# Fitting a helical minibinder to a ricin B lectin domain

A site made mostly of loops poses an awkward chemical problem. This one, on a ricin B lectin domain-containing protein from Nocardia, mixes aromatic rings and arginines with small residues that offer little beyond backbone and hydroxyl groups. A binder has to cover the greasy parts while finding partners for the polar atoms it shields from water.

Target sequence: MIVSAVAGTVVGAAPAQAEFAYWLMYNRGNGQCMTIENDPHNAVGGTARFAPCNANDRRQWWLRATTGPDTIAFSTHDLTRGKHQCIENAAGGWGLAFLGDCDSGNYKQNFTLEYVFFPDGKASTVYKAALDTRRLSVPSAAGTSYVTIRDGFANEDARMQWDQLPTP

Starting minibinder, 82 residues: QKPKMNKKELQDDIDNARRIVKEGKITDKQRKKNEKLIDKLEKRKNKLNGVKDEDLTDEQNAELAEVLDIIQKIIIFVKKQQ

This is the structural model for those sequences.
Amino acid sequence: MIVSAVAGTVVGAAPAQAEFAYWLMYNRGNGQCMTIENDPHNAVGGTARFAPCNANDRRQWWLRATTGPDTIAFSTHDLTRGKHQCIENAAGGWGLAFLGDCDSGNYKQNFTLEYVFFPDGKASTVYKAALDTRRLSVPSAAGTSYVTIRDGFANEDARMQWDQLPTP
Amino acid sequence: QKPKMNKKELQDDIDNARRIVKEGKITDKQRKKNEKLIDKLEKRKNKLNGVKDEDLTDEQNAELAEVLDIIQKIIIFVKKQQ
């Protein structure tokens, strides 16, 4: 008996949907990651903030869920009151990225993707709120800033440029 | 790397917060209190209007960042009252 075959079984085809991959959402403007500010169990009126990137912090885990041909939503990993929370461009022009219960019928949770290409061959993504001119962004503030949905950026402004970083 | 403060963007945020307080479903007492607070925050920002954004010292930049932080908290407060 000289040779034994290694019997390998490929287990787990890719999920039927692409939404099982969670990502950190890294902002090139401030070098930090989007995070839930509030306790997931008390996120009514909750907001997204920034924190130093930490791939082990589930509050920084976001799914880019497909919501239409050219649109996605940002869904939280953890549940709040039994529901995932989604980044929402709430009515009334609030200028902040609020959290609401994920709702596929609510276009205010939808973003379109725009790509920025760099000379080194890398790219970054700009997320424009659906039916709006405003973009997911960081403000000019130092310190305690909240994630914003606003416009007025020059095309090269890193404050609206986001990269996906892996989670475990 | 934290974003640099931009006084025009801060003024836009102040103006937006003023609109939100004016239009929000809050009590008259809450509205008056927040309008006065926004006026004070605008005065703090205006003390630095003569300084170009690129010339802001770390202390001046932190002052404007604090103004923005409070403005954002006013907006969050009104949102929670809806």
């Amino acid at each position: 008996m000289i040779v034994s075959a290694v019997a390998g079984t490929v287990v787990g085809a890719a999920p039927a949907q692409a939404e099982f991959a969670y990502w950190l959402m890294y902002n090139r403007g401030n070098g930090q990651c989007m995070t839930i500010e509030n306790d997931p169990h008390n996120a009514v009126g909750g907001t997204a903030r920034f924190a130093p990137c930490n791939a082990n912090d589930r509050r920084q885990w976001w799914l880019r869920a497909t919501t239409g041909p050219d649109t996605i939503a940002f869904s939280t990993h953890d549940l709040t009151r039994g529901k995932h929370q989604c980044i929402e461009n709430a009515a009334g022009g609030w200028g902040l990225a609020f959290l609401g219960d994920c709702d596929s019928g609510n276009y205010k949770q939808n973003f379109t993707l725009e790509y920025v290409f760099f000379p080194d061959g890398k790219a970054s993504t700009v997320y424009k709120a659906a039916l709006d001119t405003r973009r997911l962004s960081v403000p000019s503030a130092a310190g305690t800033s909240y994630v914003t949905i606003r416009d007025g950026f020059a095309n090269e402004d890193a404050r609206m440029q986001w990269d996906q970083l892996p989670t475990p | 790397q934290k974003p640099k403060m931009n006084k025009k963007e801060l003024q836009d945020d102040i103006d937006n917060a003023r609109r939100i307080v004016k239009e929000g479903k809050i009590t008259d007492k809450q509205r008056k209190k927040n309008e006065k607070l926004i006026d004070k925050l605008e005065k703090r920002k205006n003390k630095l209007n003569g300084v170009k954004d690129e010339d802001l010292t770390d202390e001046q930049n932190a002052e404007l960042a604090e103004v923005l932080d409070i403005i954002q908290k006013i907006i969050i407060f009104v949102k929670k009252q809806q």

All structures and outcomes here are computed, and no affinity has been measured. Each candidate is built on the baseline, the best design so far, and compared with it.

## The hydrophobic patch and its edges

Candidate 1 changes binder proline 3 to isoleucine, arginine 19 to lysine and valine 78 to isoleucine. Predicted affinity is much lower. In the baseline, Pro3 rests on target Ser140, Arg19 hydrogen-bonds to the backbone of target Gly92 and Gly93, and Val78 touches target Trp94. Lysine keeps the charge but may not bridge backbone oxygens as arginine can. The candidate has no reliable pose, however, and the three changes cannot be separated.

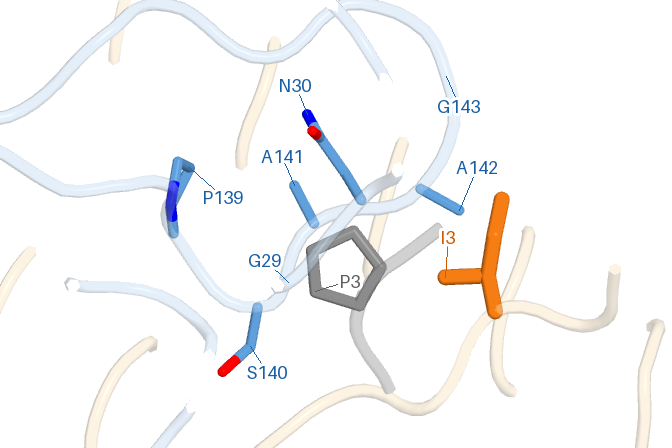
Proline 3 to isoleucine, overlaid on the baseline pose near target Pro139, Ser140 and Ala141, with the old side chain gray, the new one orange and target residues blue. Here and below, any dashes link polar atoms that lie close in one sampled model; the text counts only contacts that most of the models share.

Candidate 2 changes binder isoleucine 76 to serine, and predicted affinity falls sharply. Ile76 lies against target Thr47, Leu96 and Tyr146. The model cannot place the new design with confidence, but a small polar serine would probably leave this largely nonpolar surface uncovered.

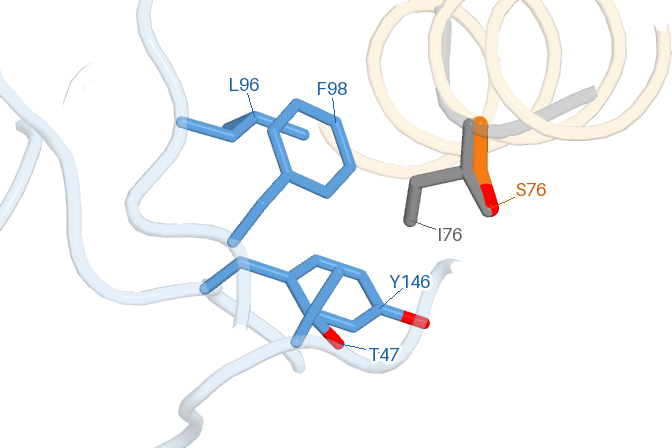
Isoleucine 76 to serine, overlaid on the baseline pose beside target Thr47, Leu96 and Tyr146.

Candidate 3 takes binder glutamine 1 to phenylalanine, isoleucine 20 to valine and glutamine 82 to glutamate. Its predicted affinity is lower. Gln1 has no stable contact, while Ile20 and Gln82 both touch target Trp94. A new charge near that ring could be unfavorable, but without a dependable pose the cause remains open.

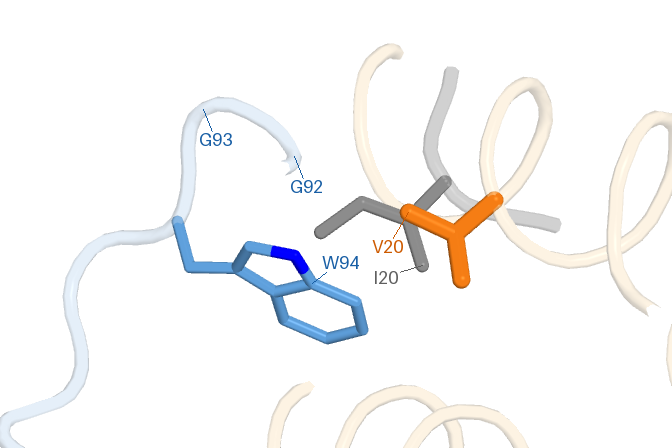
Isoleucine 20 to valine, with target Gly92, Gly93 and Trp94.

## The arginine pair

Candidate 4 combines binder glutamate 9 to glutamine with lysine 80 to tyrosine, giving much lower predicted affinity. Glu9 forms a salt bridge with target Arg159, hydrogen-bonds to target Ser140 and lies against target Arg150, whereas Lys80 only grazes target Val44. No clear pose emerges. The lost charge is a plausible cause, though the tyrosine may contribute.

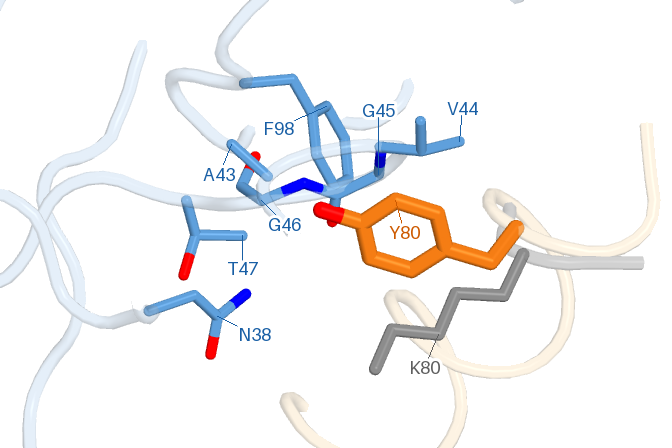
Lysine 80 to tyrosine, overlaid on the baseline pose near target Val44, Gly45 and Gly46.

In candidate 5, binder aspartate 13 to glutamate is the only change. Predicted affinity drops steeply. Asp13 forms a salt bridge with target Arg150, and glutamate carries the same charge one carbon farther out. The new pose is uncertain, but the result suggests that the carboxylate's placement matters as well as its charge.

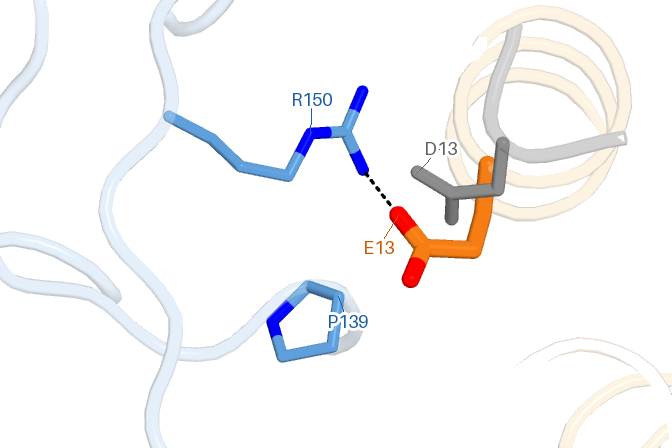
Aspartate 13 to glutamate, with target Pro139 and Arg150.

Changing binder glutamate 9 to valine, in candidate 6, makes predicted affinity much lower. Valine can neither pair with target Arg159 nor hydrogen-bond to target Ser140 through its side chain. Although no trustworthy pose results, this single change shows that position 9 matters in its own right.

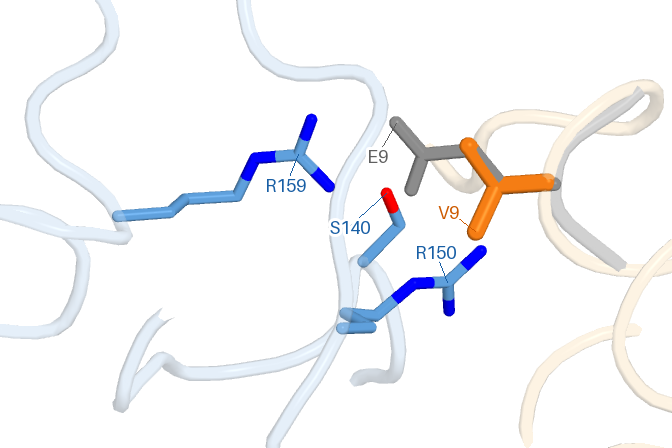
Glutamate 9 to valine, overlaid on the baseline pose beside target Ser140, Arg150 and Arg159.

Candidate 7 changes binder proline 3 to valine, aspartate 13 to glutamine and glutamine 72 to alanine. Predicted affinity is far lower. Besides altering the contact with target Ser140, these changes remove the charge facing target Arg150. They also truncate Gln72, which covers target Leu96 and Tyr146 and hydrogen-bonds to the latter's backbone. The pose is unresolved, and any of these losses could matter.

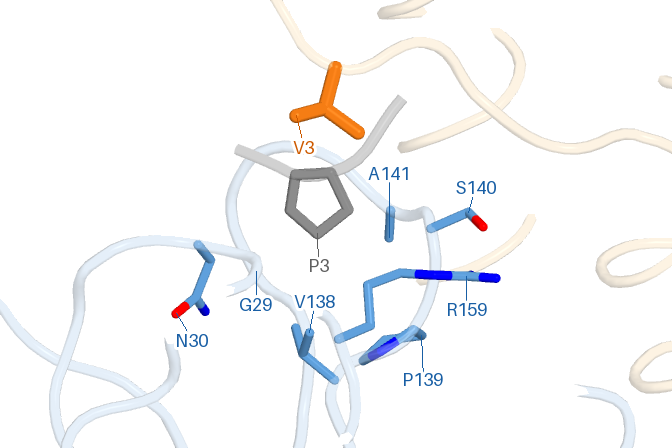
Proline 3 to valine, overlaid on the baseline pose near target Pro139, Ser140 and Arg159.

## Helix 3 opposite target Thr144

Candidate 8 changes binder aspartate 69 to alanine, with a large fall in predicted affinity. Asp69 hydrogen-bonds to target Thr144, which a methyl side chain cannot do. Losing that bond is the likely explanation, although there is no convincing pose to inspect.

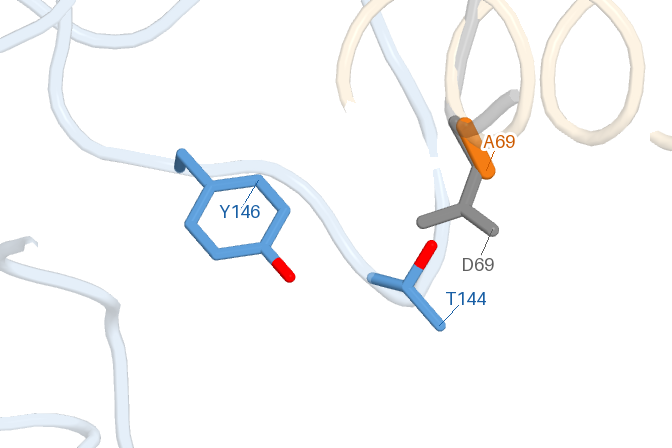
Aspartate 69 to alanine, overlaid on the baseline pose beside target Thr144 and Tyr146.

Candidate 9 pairs binder methionine 5 to isoleucine with aspartate 69 to asparagine. Predicted affinity is again much lower. Met5 lies on target Ala141, and branched isoleucine may fit differently there. Asparagine keeps aspartate's shape but, being neutral, might be a weaker partner for target Thr144. The model finds no firm placement, and neither change is isolated.

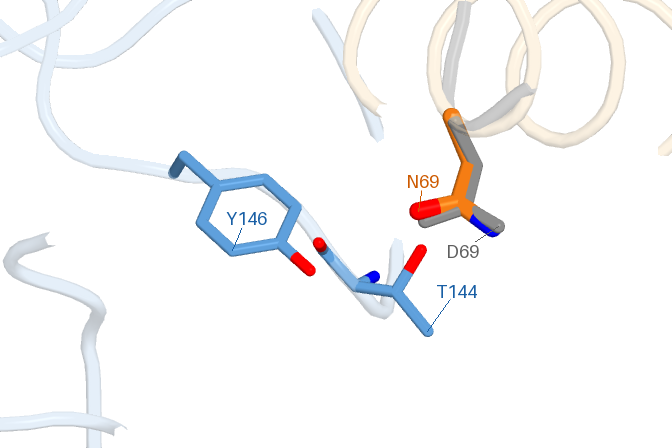
Aspartate 69 to asparagine, overlaid on the baseline pose beside target Thr144 and Tyr146.

With binder asparagine 61 to threonine and aspartate 69 to methionine, candidate 10 has far lower predicted affinity. Asn61 makes no lasting target contact, while methionine is a poor substitute for Asp69 as a hydrogen-bond partner of target Thr144. This pose is also uncertain. The replacements at 69 together suggest a need for the carboxylate, though only alanine is tested alone.

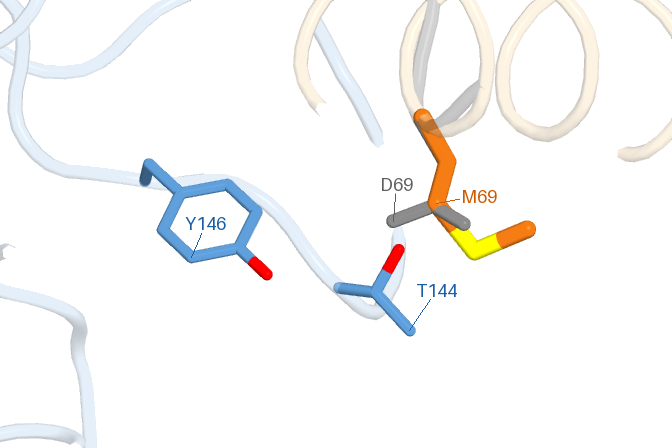
Aspartate 69 to methionine, overlaid on the baseline pose beside target Thr144 and Tyr146.

## Target Trp94 and the binder's N-terminal loop

Candidate 11 changes binder isoleucine 20 to alanine. Predicted affinity is higher, and this becomes the baseline. Alanine still touches target Trp94, and the ring gains packing from binder Asn16 and a hydrogen bond from binder Glu23. Binder Asn16 loses its bond to target Gly93, while the backbone of binder Asn6 gains one to target Ser140. The neighbors seem to settle differently around alanine, though this does not establish that smaller is generally better here.

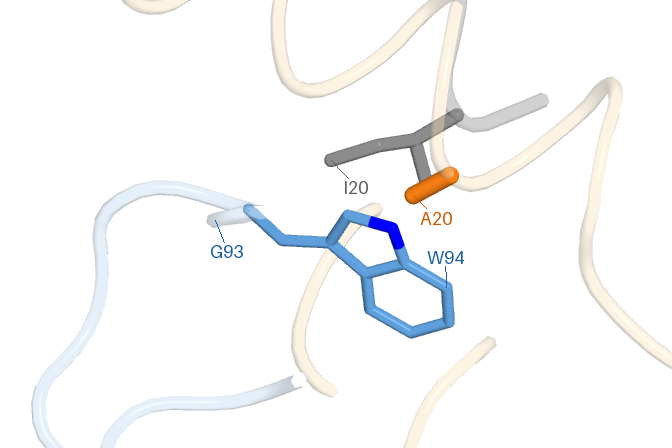
Isoleucine 20 to alanine, with target Gly93 and Trp94.

Candidate 12 changes binder proline 3 to leucine, alanine 20 to isoleucine and lysine 79 to tyrosine. Predicted affinity rises, and all three changes carry forward. Where proline touches only target Ser140, leucine also reaches target Gly29, Asn30 and Arg159. Tyr79 keeps lysine's contact with target Phe98 and adds target Gly45, Ala90 and Trp94, a mostly nonpolar surface suited to a broad ring.

Restored Ile20 still meets target Trp94. That ring loses its new contacts with binder Asn16 and Glu23, and Asn16 regains its bond to target Gly93. The wider coverage by Leu3 and Tyr79 plausibly explains the gain, but neither can be credited individually.

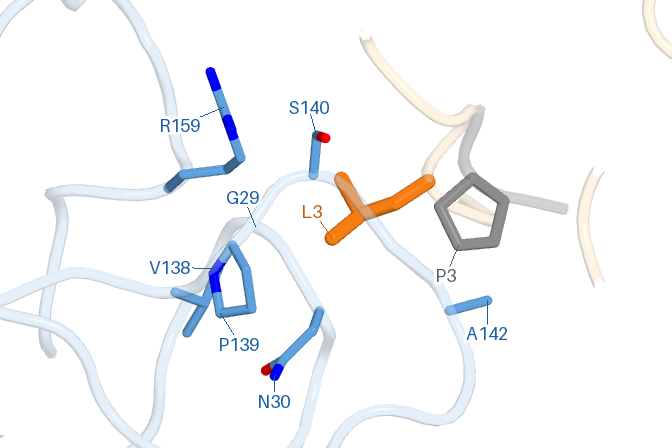
Proline 3 to leucine, with target Gly29, Asn30, Ser140 and Arg159.

Candidate 13 takes binder asparagine 6 to aspartate and isoleucine 75 to leucine. It has higher predicted affinity and becomes the baseline. Asn6 by now only brushes target Ser140, whereas Asp6 hydrogen-bonds to it through its own backbone. Leu75 keeps isoleucine's contact with target Leu96 but gives up target Trp94. Binder Gln72 switches its hydrogen bond from target Thr144 to the backbone of target Tyr146, and binder Glu9 regains packing on target Arg150. A small reseating may be responsible, with each change's share unknown.

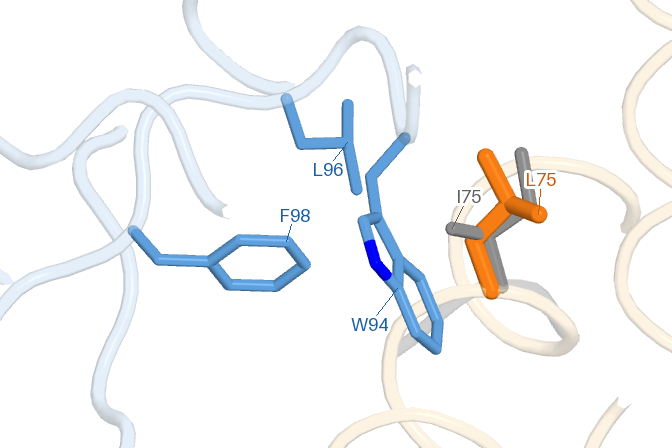
Isoleucine 75 to leucine, with target Trp94, Leu96 and Phe98.

## The glycine loop and the periphery

Candidate 14 changes binder asparagine 16 to serine and leucine 68 to methionine, leaving predicted affinity much lower. Asn16 hydrogen-bonds to the backbone of target Gly93 and Trp94, but the shorter serine hardly reaches Gly93. Met68 keeps leucine's contact with target Pro139 and adds target Thr144, while binder Gln72 loses its bond to target Tyr146. The extra packing apparently cannot make up for the lost hydrogen bonds.

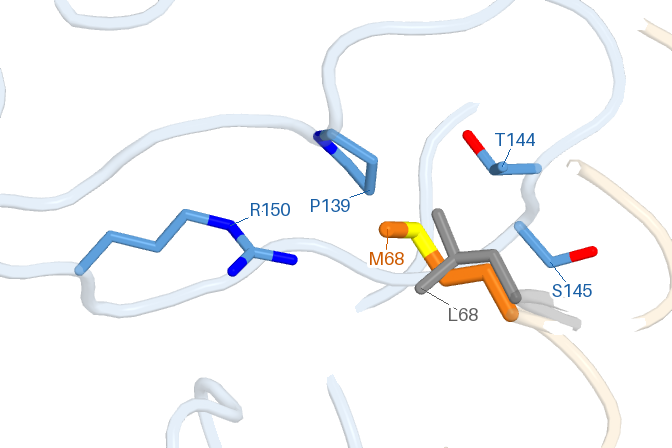
Leucine 68 to methionine, with target Pro139, Thr144, Ser145 and Arg150.

Candidate 15 changes binder glutamate 9 to aspartate, arginine 19 to leucine and lysine 80 to methionine. Predicted affinity falls a long way. Asp9 keeps the salt bridge to target Arg159 and adds one to target Arg150. Met80 settles on target Gly46, where lysine only skims target Asn42. Leu19, however, loses arginine's bonds to target Gly92 and Gly93 and makes no stable contact. That loss is the leading suspect, although it is not tested alone.

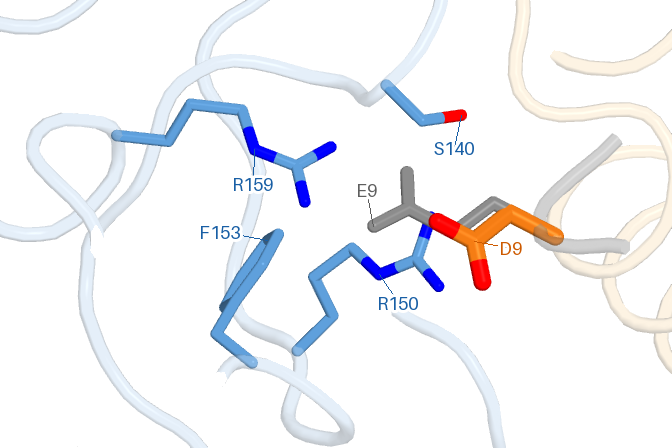
Glutamate 9 to aspartate, with target Ser140, Arg150 and Arg159.

In candidate 16, binder threonine 27 to serine accompanies valine 78 to isoleucine. Predicted affinity is essentially unchanged, and the baseline stays. Neither residue at 27 holds a target contact, and both residues at 78 touch target Trp94. Isoleucine seems tolerated here, which hints that candidate 1 suffers from its other changes, although its baseline differs.

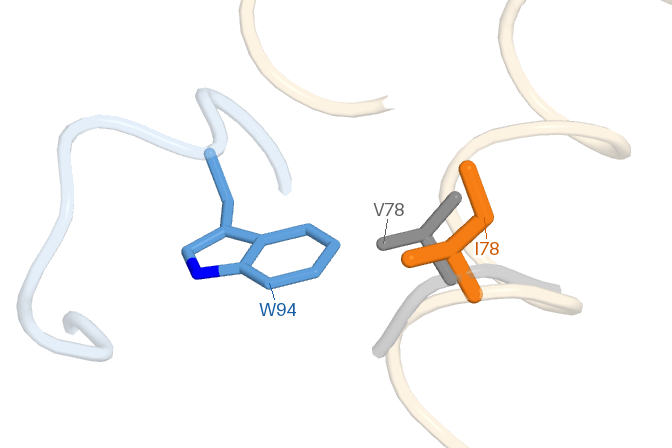
Valine 78 to isoleucine, with target Trp94.

Candidate 17 changes binder glutamine 60 to aspartate, and predicted affinity is much lower. Neither side chain makes a persistent target contact. Elsewhere, binder Asn16 loses its bond to target Trp94 and binder Arg19 its bond to target Gly93. Target Arg49 gains a salt bridge with binder Asp69 but also sits near the like charge of binder Lys73. Aspartate's low helix propensity might disturb helix 3, but the contacts do not explain how the effect travels so far.

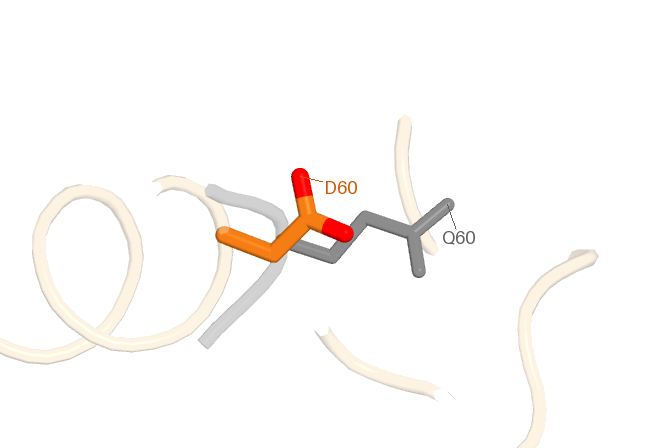
Glutamine 60 to aspartate, with no target residue close enough to be drawn.

## What this target wants from a binder

The best design is candidate 13, with a confidently modelled interface and much higher predicted affinity than the start. It differs from the start at Leu3, Asp6, Leu75 and Tyr79.

Final sequence: QKLKMDKKELQDDIDNARRIVKEGKITDKQRKKNEKLIDKLEKRKNKLNGVKDEDLTDEQNAELAEVLDIIQKILIFVYKQQ

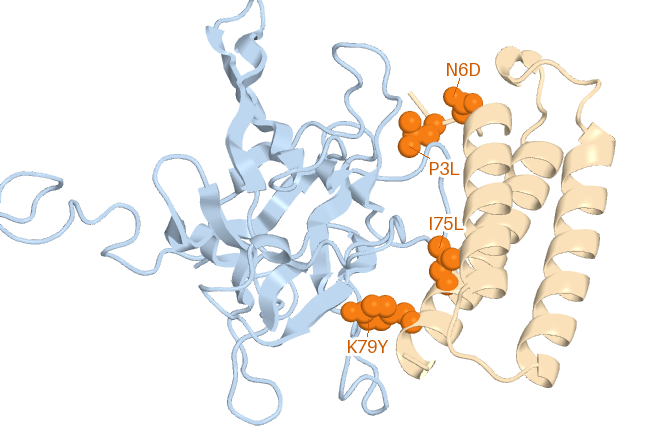
The final complex, with the target pale blue, the binder pale orange and side chains that differ from the start as orange spheres.

The predictions favor hydrophobic cover from helix 3, with binder Ile76 on target Thr47, Leu96 and Tyr146. Binder Leu75 and Tyr79 extend that cover toward target Trp94 and Phe98, and binder Leu3 spreads across the loops around target Ser140, though these three are supported only in combination with other changes. Beside target Trp94, binder position 20 accepts alanine or isoleucine, and position 78 valine or isoleucine.

They also favor well-placed carboxylates: binder Glu9 at target Arg159, Asp13 at target Arg150 and Asp69 at target Thr144. On less direct evidence, binder Asn16, Arg19 and Gln72 should keep the polar groups and reach needed to bond with the target's backbone.

The changes to avoid, by these predictions, are a small polar residue at binder position 76, neutral residues at 9 or 69, a longer acid at 13, and aspartate at 60, even though that position lies away from the target.